# Designing a minibinder for a Sphingobacteriaceae lipocalin family protein

Target sequence: MQKTLTLLLLFISCIALNSSCKKDDAKKHKELLISGKWYYDYITNHRAGGTVNNCFNEAHYIEFKTDGKIAMVTFDRGREDHTLVNGTYTLSEDGKNLSIITDRSWTGTIHLIKDNYLRITLAPDNFYSYELVLAHKKANPNCQPAK

Starting binder sequence: MIEILQEKKINLPDEEEADYVIKRLNGATGFDDDVGIQYYKVVNKEPVKDDDGEDVVEITVIAYKYVEVQ

Predicted starting complex, target first:
Amino acid sequence: MQKTLTLLLLFISCIALNSSCKKDDAKKHKELLISGKWYYDYITNHRAGGTVNNCFNEAHYIEFKTDGKIAMVTFDRGREDHTLVNGTYTLSEDGKNLSIITDRSWTGTIHLIKDNYLRITLAPDNFYSYELVLAHKKANPNCQPAK
Amino acid sequence: MIEILQEKKINLPDEEEADYVIKRLNGATGFDDDVGIQYYKVVNKEPVKDDDGEDVVEITVIAYKYVEVQ
């Protein structure tokens, strides 16, 4: 009798823990996103699978702020103008999807986020998407070509 | 013949993420107005410690182009 009740309580506890995991993920992802600047490391086009040969430096980042504001260096189909723009973002309830509005609208998917690593897809429209790898440290101090 | 344009090291959080990124980079192409068509290849993958002492996987990526011998 006591073993049966104990097993039932453990089962209920596992169900409750599983149901709360999505809310914890969203909070954890938000805390990681806002923890500092995310410096670009590389960009790939999902359709092309390549990277551009433009070195990124400390001027090229995304910063998610606690108040739902964002600063980001933009990129677009082909040539990136590397201009810093400001806007707003929202994170989905499961912490996996982003809506970003700057001078244009972006939809995003977080593939992996850790303390010093972010892999994310951002899409400015239905035709193109960019997979980005970013880090909190200047990921490319050895990649600053002289112009 | 090839000309190495750039060498870049990237820290990745684990082996699985490194393997994914290597697959995306090997054989990838890029374009630069000054250089033209460039190619990418991962030439090294190595477990290392980052500046904070955490275990990461460092990959080394080269960008290169083909040049003709005159």

All structures and binding outcomes here are computer predictions, not measurements.

## The binder's helix and first strand

Problem: Does valine in place of the binder's Glu17, in helix 1, leave the target bound more firmly than the template (the best design so far) does?

Solution: No, far less firmly in the prediction, with no reliable bound pose. Glu17 rests against the target's Leu112, Tyr117 and Arg119, hydrogen-bonding to the tyrosine and forming a salt bridge with the arginine. Short, nonpolar valine can make neither bond, which probably explains the loss.

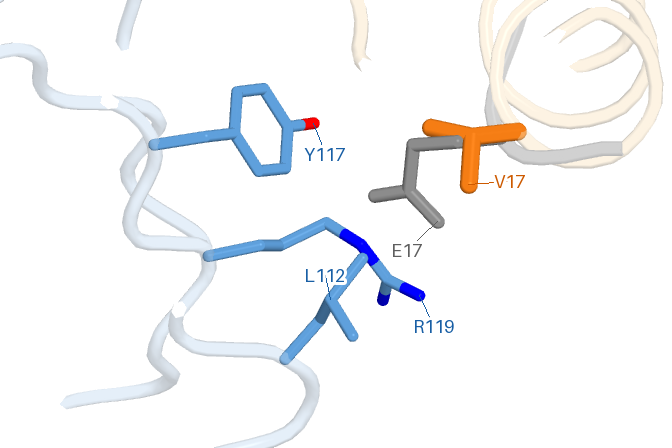
Valine in place of Glu17, overlaid on the template's pose, with the old side chain gray, the new one orange and the target's Leu112, Tyr117 and Arg119 blue. Throughout, dashed lines are the polar contacts of just the one model drawn; a bond that most other predictions lack is treated as absent in the text.

Problem: Determine whether a variant with leucine in place of both Lys9 and Pro13, and isoleucine in place of Glu17, retains, exceeds or falls short of the template's binding.

Solution: It is predicted to fall far short, with no dependable pose. Lys9 has no stable contact to lose, but the loop residue Pro13 lies against the target's Lys114 and Tyr117. Isoleucine cannot replace Glu17's polar bonds, a likely cause, although the swaps are not separated.

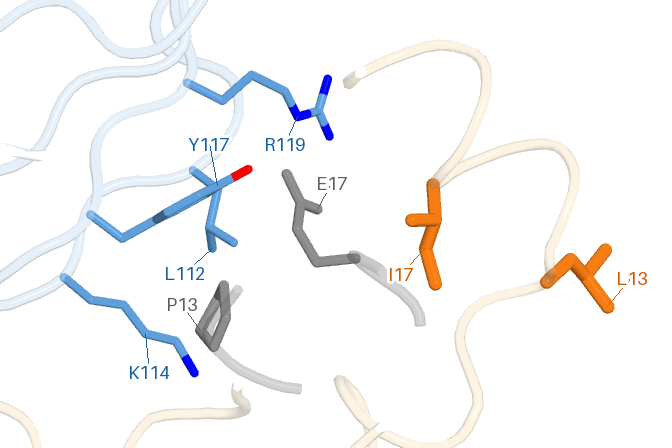
Isoleucine in place of Glu17 and leucine in place of Pro13, overlaid on the template's pose near the target's Leu112, Lys114, Tyr117 and Arg119.

Problem: Is a variant with isoleucine in place of Gln6, on strand 1, expected to keep, gain or lose binding?

Solution: It is likely to keep it, and the template stays. Gln6 packs against the target's Cys55 and Cys143, isoleucine against Asn54 and Cys55. Nearby, the binder's Ile4, Glu7 and Lys8 pick up contacts with the target's C-terminal stretch, to no net benefit.

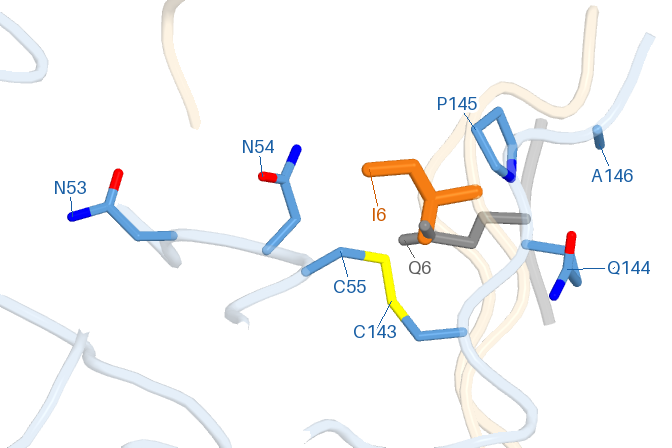
Isoleucine in place of Gln6, near the target's Asn54, Cys55 and Cys143.

## The helix and the later strands

Problem: Would aspartate in place of Glu17, glutamate in place of Phe31 and leucine in place of Tyr66 disrupt binding?

Solution: Yes, predicted binding is severely disrupted, and no convincing pose emerges. Aspartate keeps the charge but is one carbon shorter, so it may not reach the target's Tyr117 and Arg119. Phe31 and Tyr66 have no lasting hold on the target, though replacing them could unsettle the binder's fold.

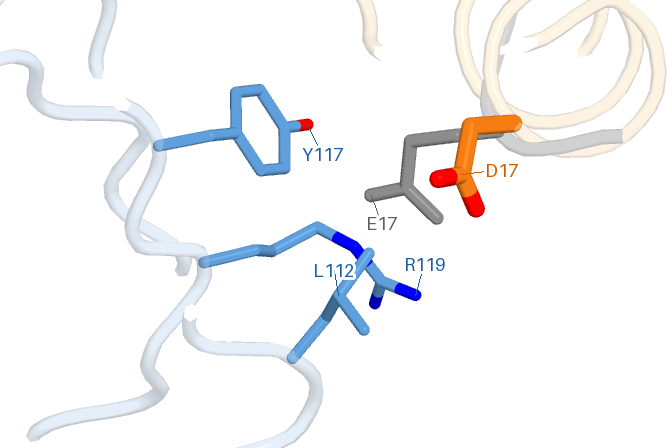
Aspartate in place of Glu17, overlaid on the template's pose beside the target's Leu112, Tyr117 and Arg119.

Problem: Where does a variant with histidine in place of Lys9, aspartate in place of Glu17 and glutamate in place of Leu25 land relative to the template?

Solution: Far below it in predicted binding, without a trustworthy pose. Lys9 is unengaged, and Leu25, in the helix, only grazes the target's Thr51. Aspartate recurring with different companions suggests that charge alone is insufficient at position 17, though this swap is never tested singly.

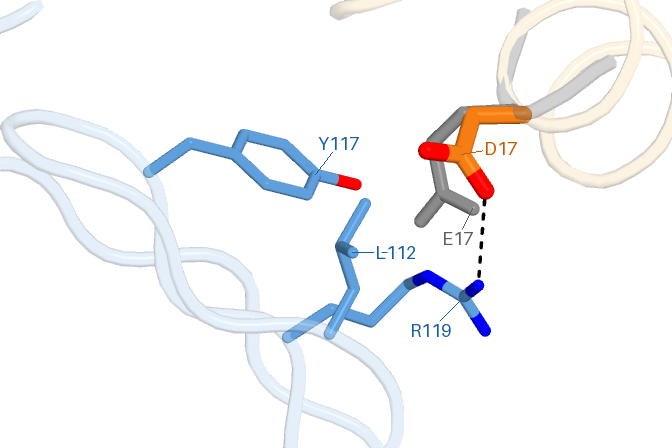
Aspartate in place of Glu17, with the target's Leu112, Tyr117 and Arg119.

Problem: Is binding enhanced by histidine in place of Tyr20, leucine in place of Tyr40 and glutamate in place of Asp52?

Solution: No, predicted binding is essentially unaltered, so the template stands. Like Tyr20, histidine packs against the target's Arg119 and hydrogen-bonds to Glu131, and it also bonds to Arg119. Leucine gives up Tyr40's packing on the target's Thr51 and its bonds to the backbone of Val52 and Asn53, merely brushing Asn54. The binder's position 52 loses a faint touch on the target's Asn116. Gains and losses may cancel.

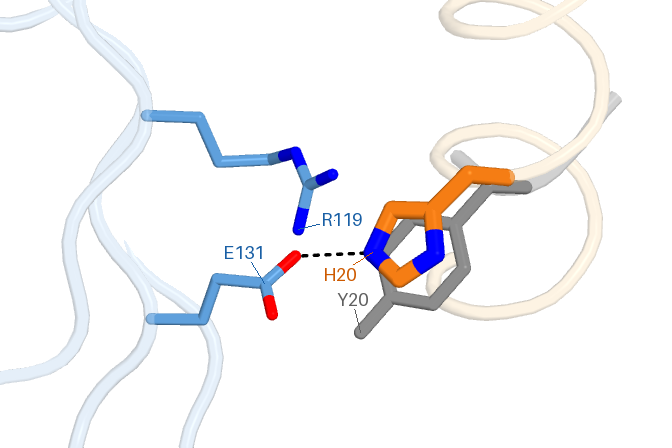
Histidine in place of Tyr20, beside the target's Arg119 and Glu131.

Problem: Do tyrosine in place of Glu17, phenylalanine in place of Tyr20 and valine in place of Ala63 leave the target bound more firmly?

Solution: No, far less firmly as modelled, and the binder finds no credible pose. Tyrosine brings bulk and no charge to the target's Arg119, while phenylalanine lacks the hydroxyl that bonds to Glu131. Ala63 has no steady target contact. Either helix swap could be responsible.

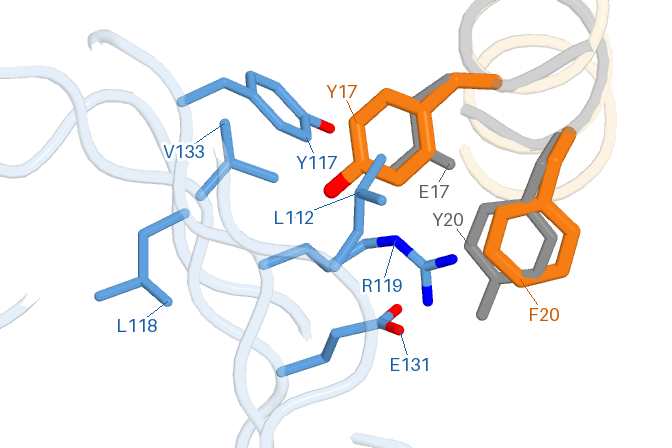
Tyrosine in place of Glu17 and phenylalanine in place of Tyr20, overlaid on the template's pose near the target's Tyr117, Arg119 and Glu131.

Problem: Determine whether a variant with isoleucine in place of Thr29, tyrosine in place of Phe31 and phenylalanine in place of Tyr40 retains, exceeds or falls short of the template's binding.

Solution: It exceeds it in the prediction and becomes the template, carrying all three swaps forward. On strand 2, Thr29 only skims the target's Gly50 and Thr51, whereas Ile29 pairs backbone to backbone with Val52, which Tyr31 now lightly touches. On strand 3, Phe40 trades tyrosine's hydrogen bonds and Thr51 contact for packing against the target's Val52 and Asn54. The binder's Ile10 loses its contact with the target's Asp41. Better strand pairing may help, but no single swap can be credited.

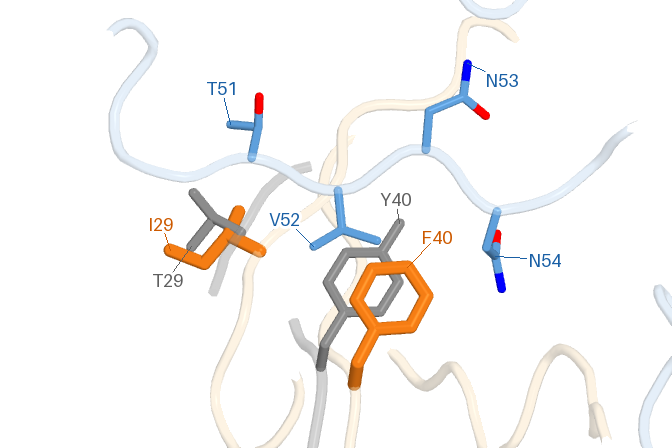
Phenylalanine in place of Tyr40 and isoleucine in place of Thr29, alongside the target's Thr51, Val52, Asn53 and Asn54.

## Along the first strand

Problem: Is a variant with serine in place of Gln6 expected to keep, gain or lose binding?

Solution: It is likely to keep it, and the template is unchanged. Gln6 now only brushes the target's Asn54, Cys55, Cys143 and Gln144, and the smaller serine makes no steady contact. This side chain appears to contribute little.

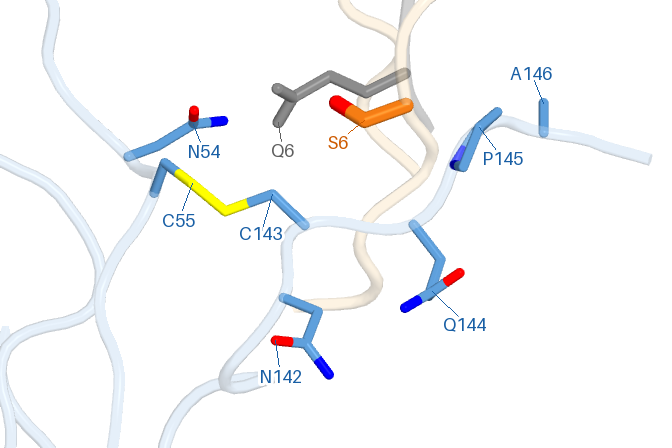
Serine in place of Gln6, near the target's Asn54, Cys55, Cys143 and Gln144.

Problem: Would isoleucine in place of Leu5, valine in place of Leu12 and tyrosine in place of Phe40 disrupt binding?

Solution: No, predicted binding looks undisturbed, and the template remains. Ile5 turns a glancing contact with the target's Ala146 into packing and a backbone hydrogen bond. Val12 rests on the target's Tyr117 as leucine does. Tyr40 shifts from the target's Val52 and Asn54 to Thr51 and Asn53, bonding to Thr51's backbone, and the binder's Ile10 regains Asp41. Added contacts need not improve a design.

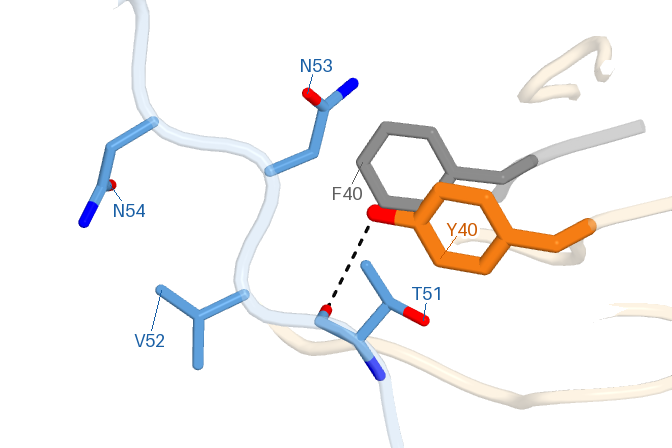
Tyrosine in place of Phe40, with the target's Thr51, Val52, Asn53 and Asn54.

Problem: Where does a variant with tyrosine in place of Leu12 land relative to the template?

Solution: Far below it in the prediction, with no settled pose. Leu12 packs against the target's Tyr117, next to the patch held by the binder's Glu17. Since valine is tolerated here, the likely trouble is a ring too bulky for the space.

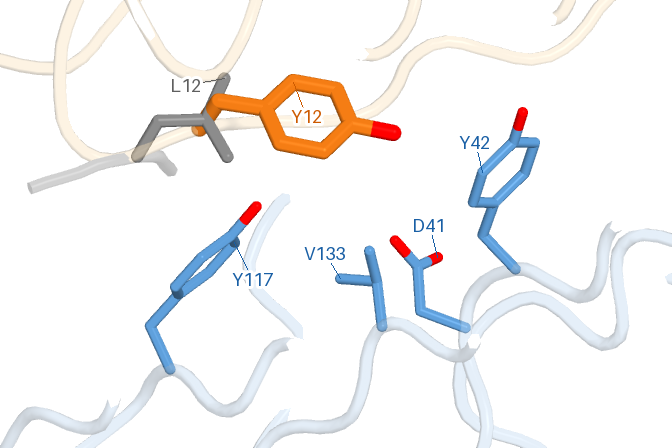
Tyrosine in place of Leu12, near the target's Asp41, Tyr42, Tyr117 and Val133.

Problem: Is binding enhanced by phenylalanine in place of Leu5, glutamine in place of Glu7 and isoleucine in place of Ala28?

Solution: No, predicted binding is diminished. Phe5 extends leucine's light touch on the target's Ala146 to Gln144 and Pro145. Position 7 still grazes the target's Gln144, and position 28 still packs against Val52. These contacts do not explain the decline.

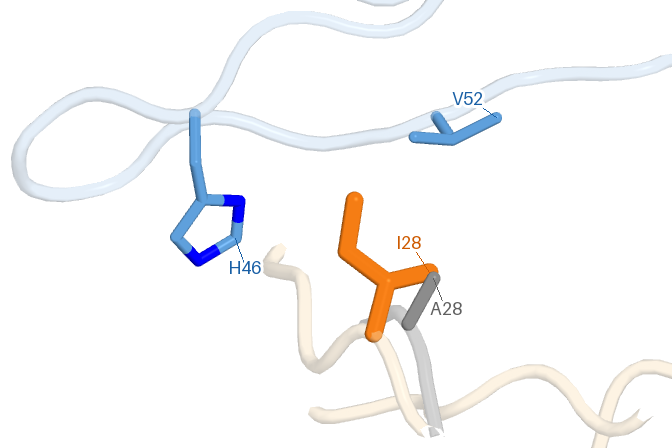
Isoleucine in place of Ala28, near the target's His46 and Val52.

Problem: Do tyrosine in place of Ile4, isoleucine in place of Leu12 and valine in place of Glu17 leave the target bound more firmly?

Solution: No, the predicted hold is far weaker, and no reliable pose forms. In the template, Ile4 lies against the target's Ala146 and Leu12 against Tyr117. Valine at position 17 is very damaging by itself, so this variant says little about the other swaps.

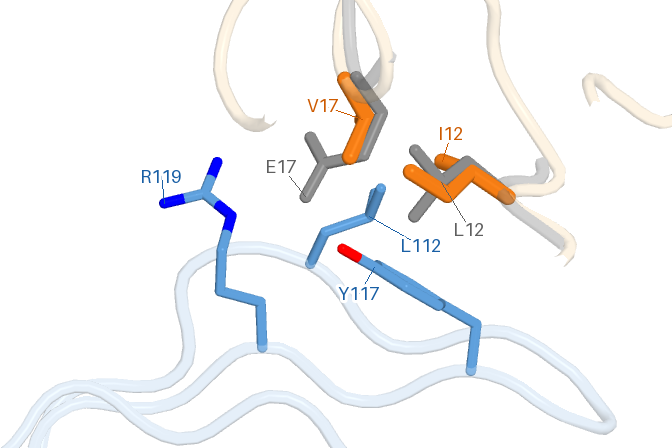
Valine in place of Glu17 and isoleucine in place of Leu12, overlaid on the template's pose by the target's Leu112, Tyr117 and Arg119.

## Around the target's C-terminal stretch and neighboring strands

Problem: Determine whether a variant with aspartate in place of Glu7, tyrosine in place of Arg24 and tyrosine in place of Phe40 retains, exceeds or falls short of the template's binding.

Solution: It is predicted to fall far short, with no dependable pose. From the helix, Arg24 hydrogen-bonds to the target's His46 and forms a salt bridge with Glu131, which neutral tyrosine cannot reproduce. Glu7 hardly meets the target and Tyr40 is tolerated elsewhere, so losing arginine is the likeliest cause, though unproven.

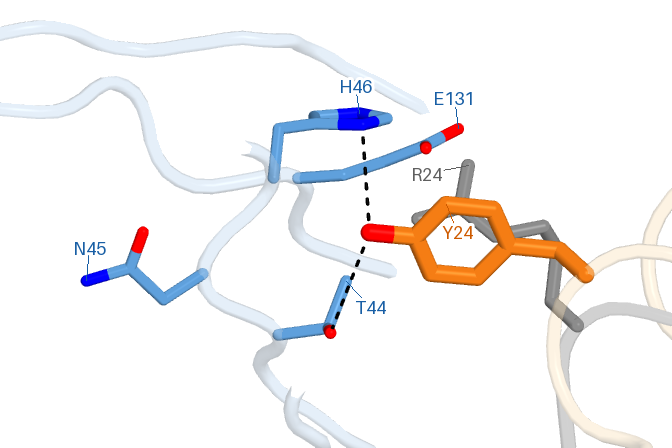
Tyrosine in place of Arg24, near the target's Thr44, His46 and Glu131.

Problem: Is a variant with lysine in place of Glu7 expected to keep, gain or lose binding?

Solution: It is likely to keep it, leaving the template as it is. The reversal of charge costs only a faint contact with the target's Gln144, suggesting that charge matters little here.

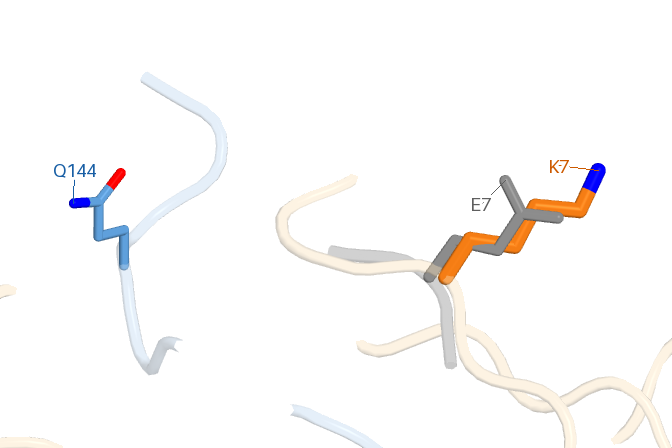
Lysine in place of Glu7, beside the target's Gln144.

Problem: Would serine in place of Ile29 disrupt binding?

Solution: No, modelled binding looks undisturbed, and Ile29 stays in the template. Both residues hydrogen-bond backbone to backbone with the target's Val52. That bond needs no particular side chain, which probably explains the tolerance.

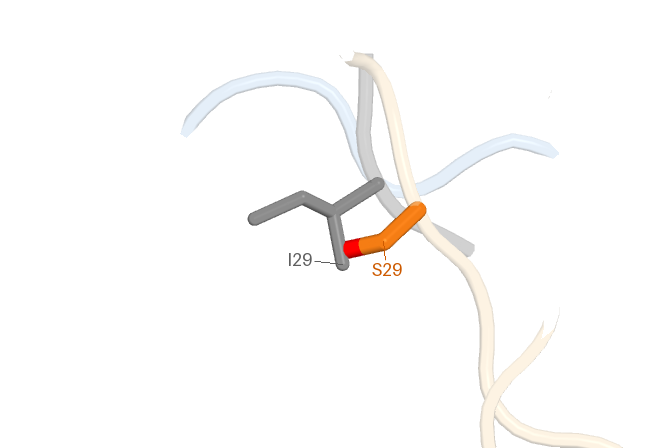
Serine in place of Ile29, with no target residue close enough to be drawn.

Problem: Where does a variant with serine in place of Gln6, lysine in place of Glu7 and proline in place of Asp33 land relative to the template?

Solution: On par in predicted binding, so the template holds. Ser6, like glutamine, only skims the target, while Lys7 gains a backbone pairing with Gln144 and the binder's Lys9 a backbone hydrogen bond involving the target's Asn140. Proline removes Asp33's salt bridge to the target's Arg79, which seems dispensable, or else is offset by these gains.

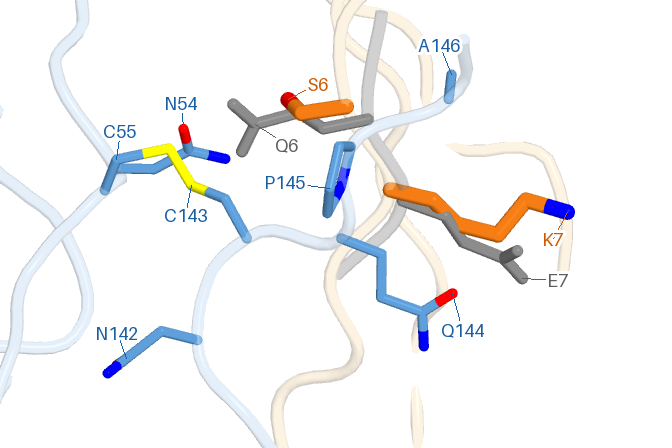
Serine in place of Gln6 and lysine in place of Glu7, near the target's Cys143, Gln144 and Ala146.

Problem: Is binding enhanced by tyrosine in place of Lys9, on strand 1?

Solution: Yes, predicted binding is greatly enhanced, and this variant becomes the template. Where lysine has no stable contact, tyrosine packs against the target's Pro141, Asn142 and Gln144 and forms backbone hydrogen bonds with Asn142. The binder's Lys8, Ile10 and Asn11 also gain packing on the target's Asn53, Asp41 and Ala139, respectively. The broad ring plausibly steadies the strand against the target's C-terminal stretch. Leucine and histidine here appear only alongside Glu17 swaps, so they offer no fair comparison.

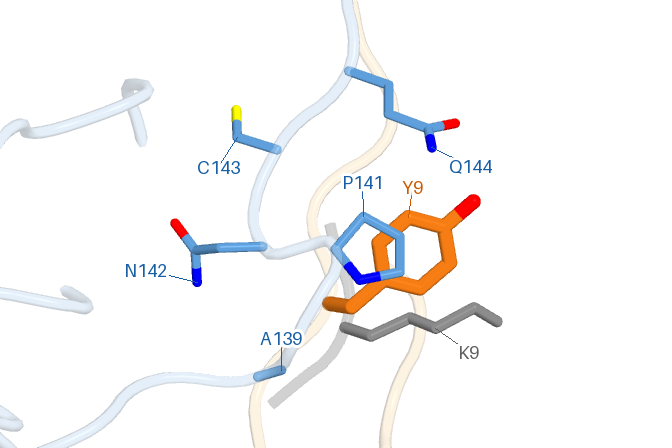
Tyrosine in place of Lys9, with the target's Ala139, Pro141, Asn142 and Gln144.

## The whole interface

The best design overall carries Tyr9, Ile29, Tyr31 and Phe40, and is predicted to bind far better than the starting design.

Final binder sequence: MIEILQEKYINLPDEEEADYVIKRLNGAIGYDDDVGIQYFKVVNKEPVKDDDGEDVVEITVIAYKYVEVQ

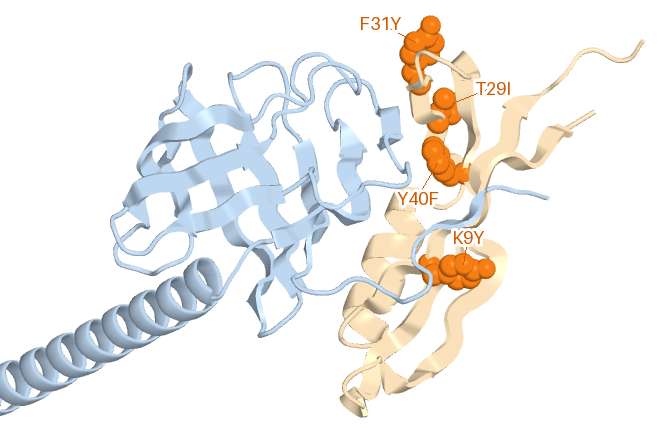
The final complex, with the target pale blue, the binder pale orange and side chains that differ from the start as orange spheres.

The predictions favor a helix that complements the target's charges. Keep glutamate at binder position 17 for the target's Tyr117 and Arg119 and, on less direct evidence, arginine at 24 for His46 and Glu131. Position 20 appears to suit a hydrogen-bonding ring, tyrosine or histidine.

They also favor a first strand paired with the target's Asn142, Gln144 and Ala146, with tyrosine at binder position 9, Lys8 bridging to the target's Asp41, and a modest aliphatic side chain at 12 against Tyr117. The binder's Ile29 adds backbone pairing, finally with the target's Thr51, and Phe40 packs on Thr51 and Asn53. Binder positions 6, 7, 29 and 40 tolerate some variety.

The predictions argue against shortening or neutralizing Glu17, placing a bulky ring at position 12 and, more tentatively, giving up the charge of Arg24.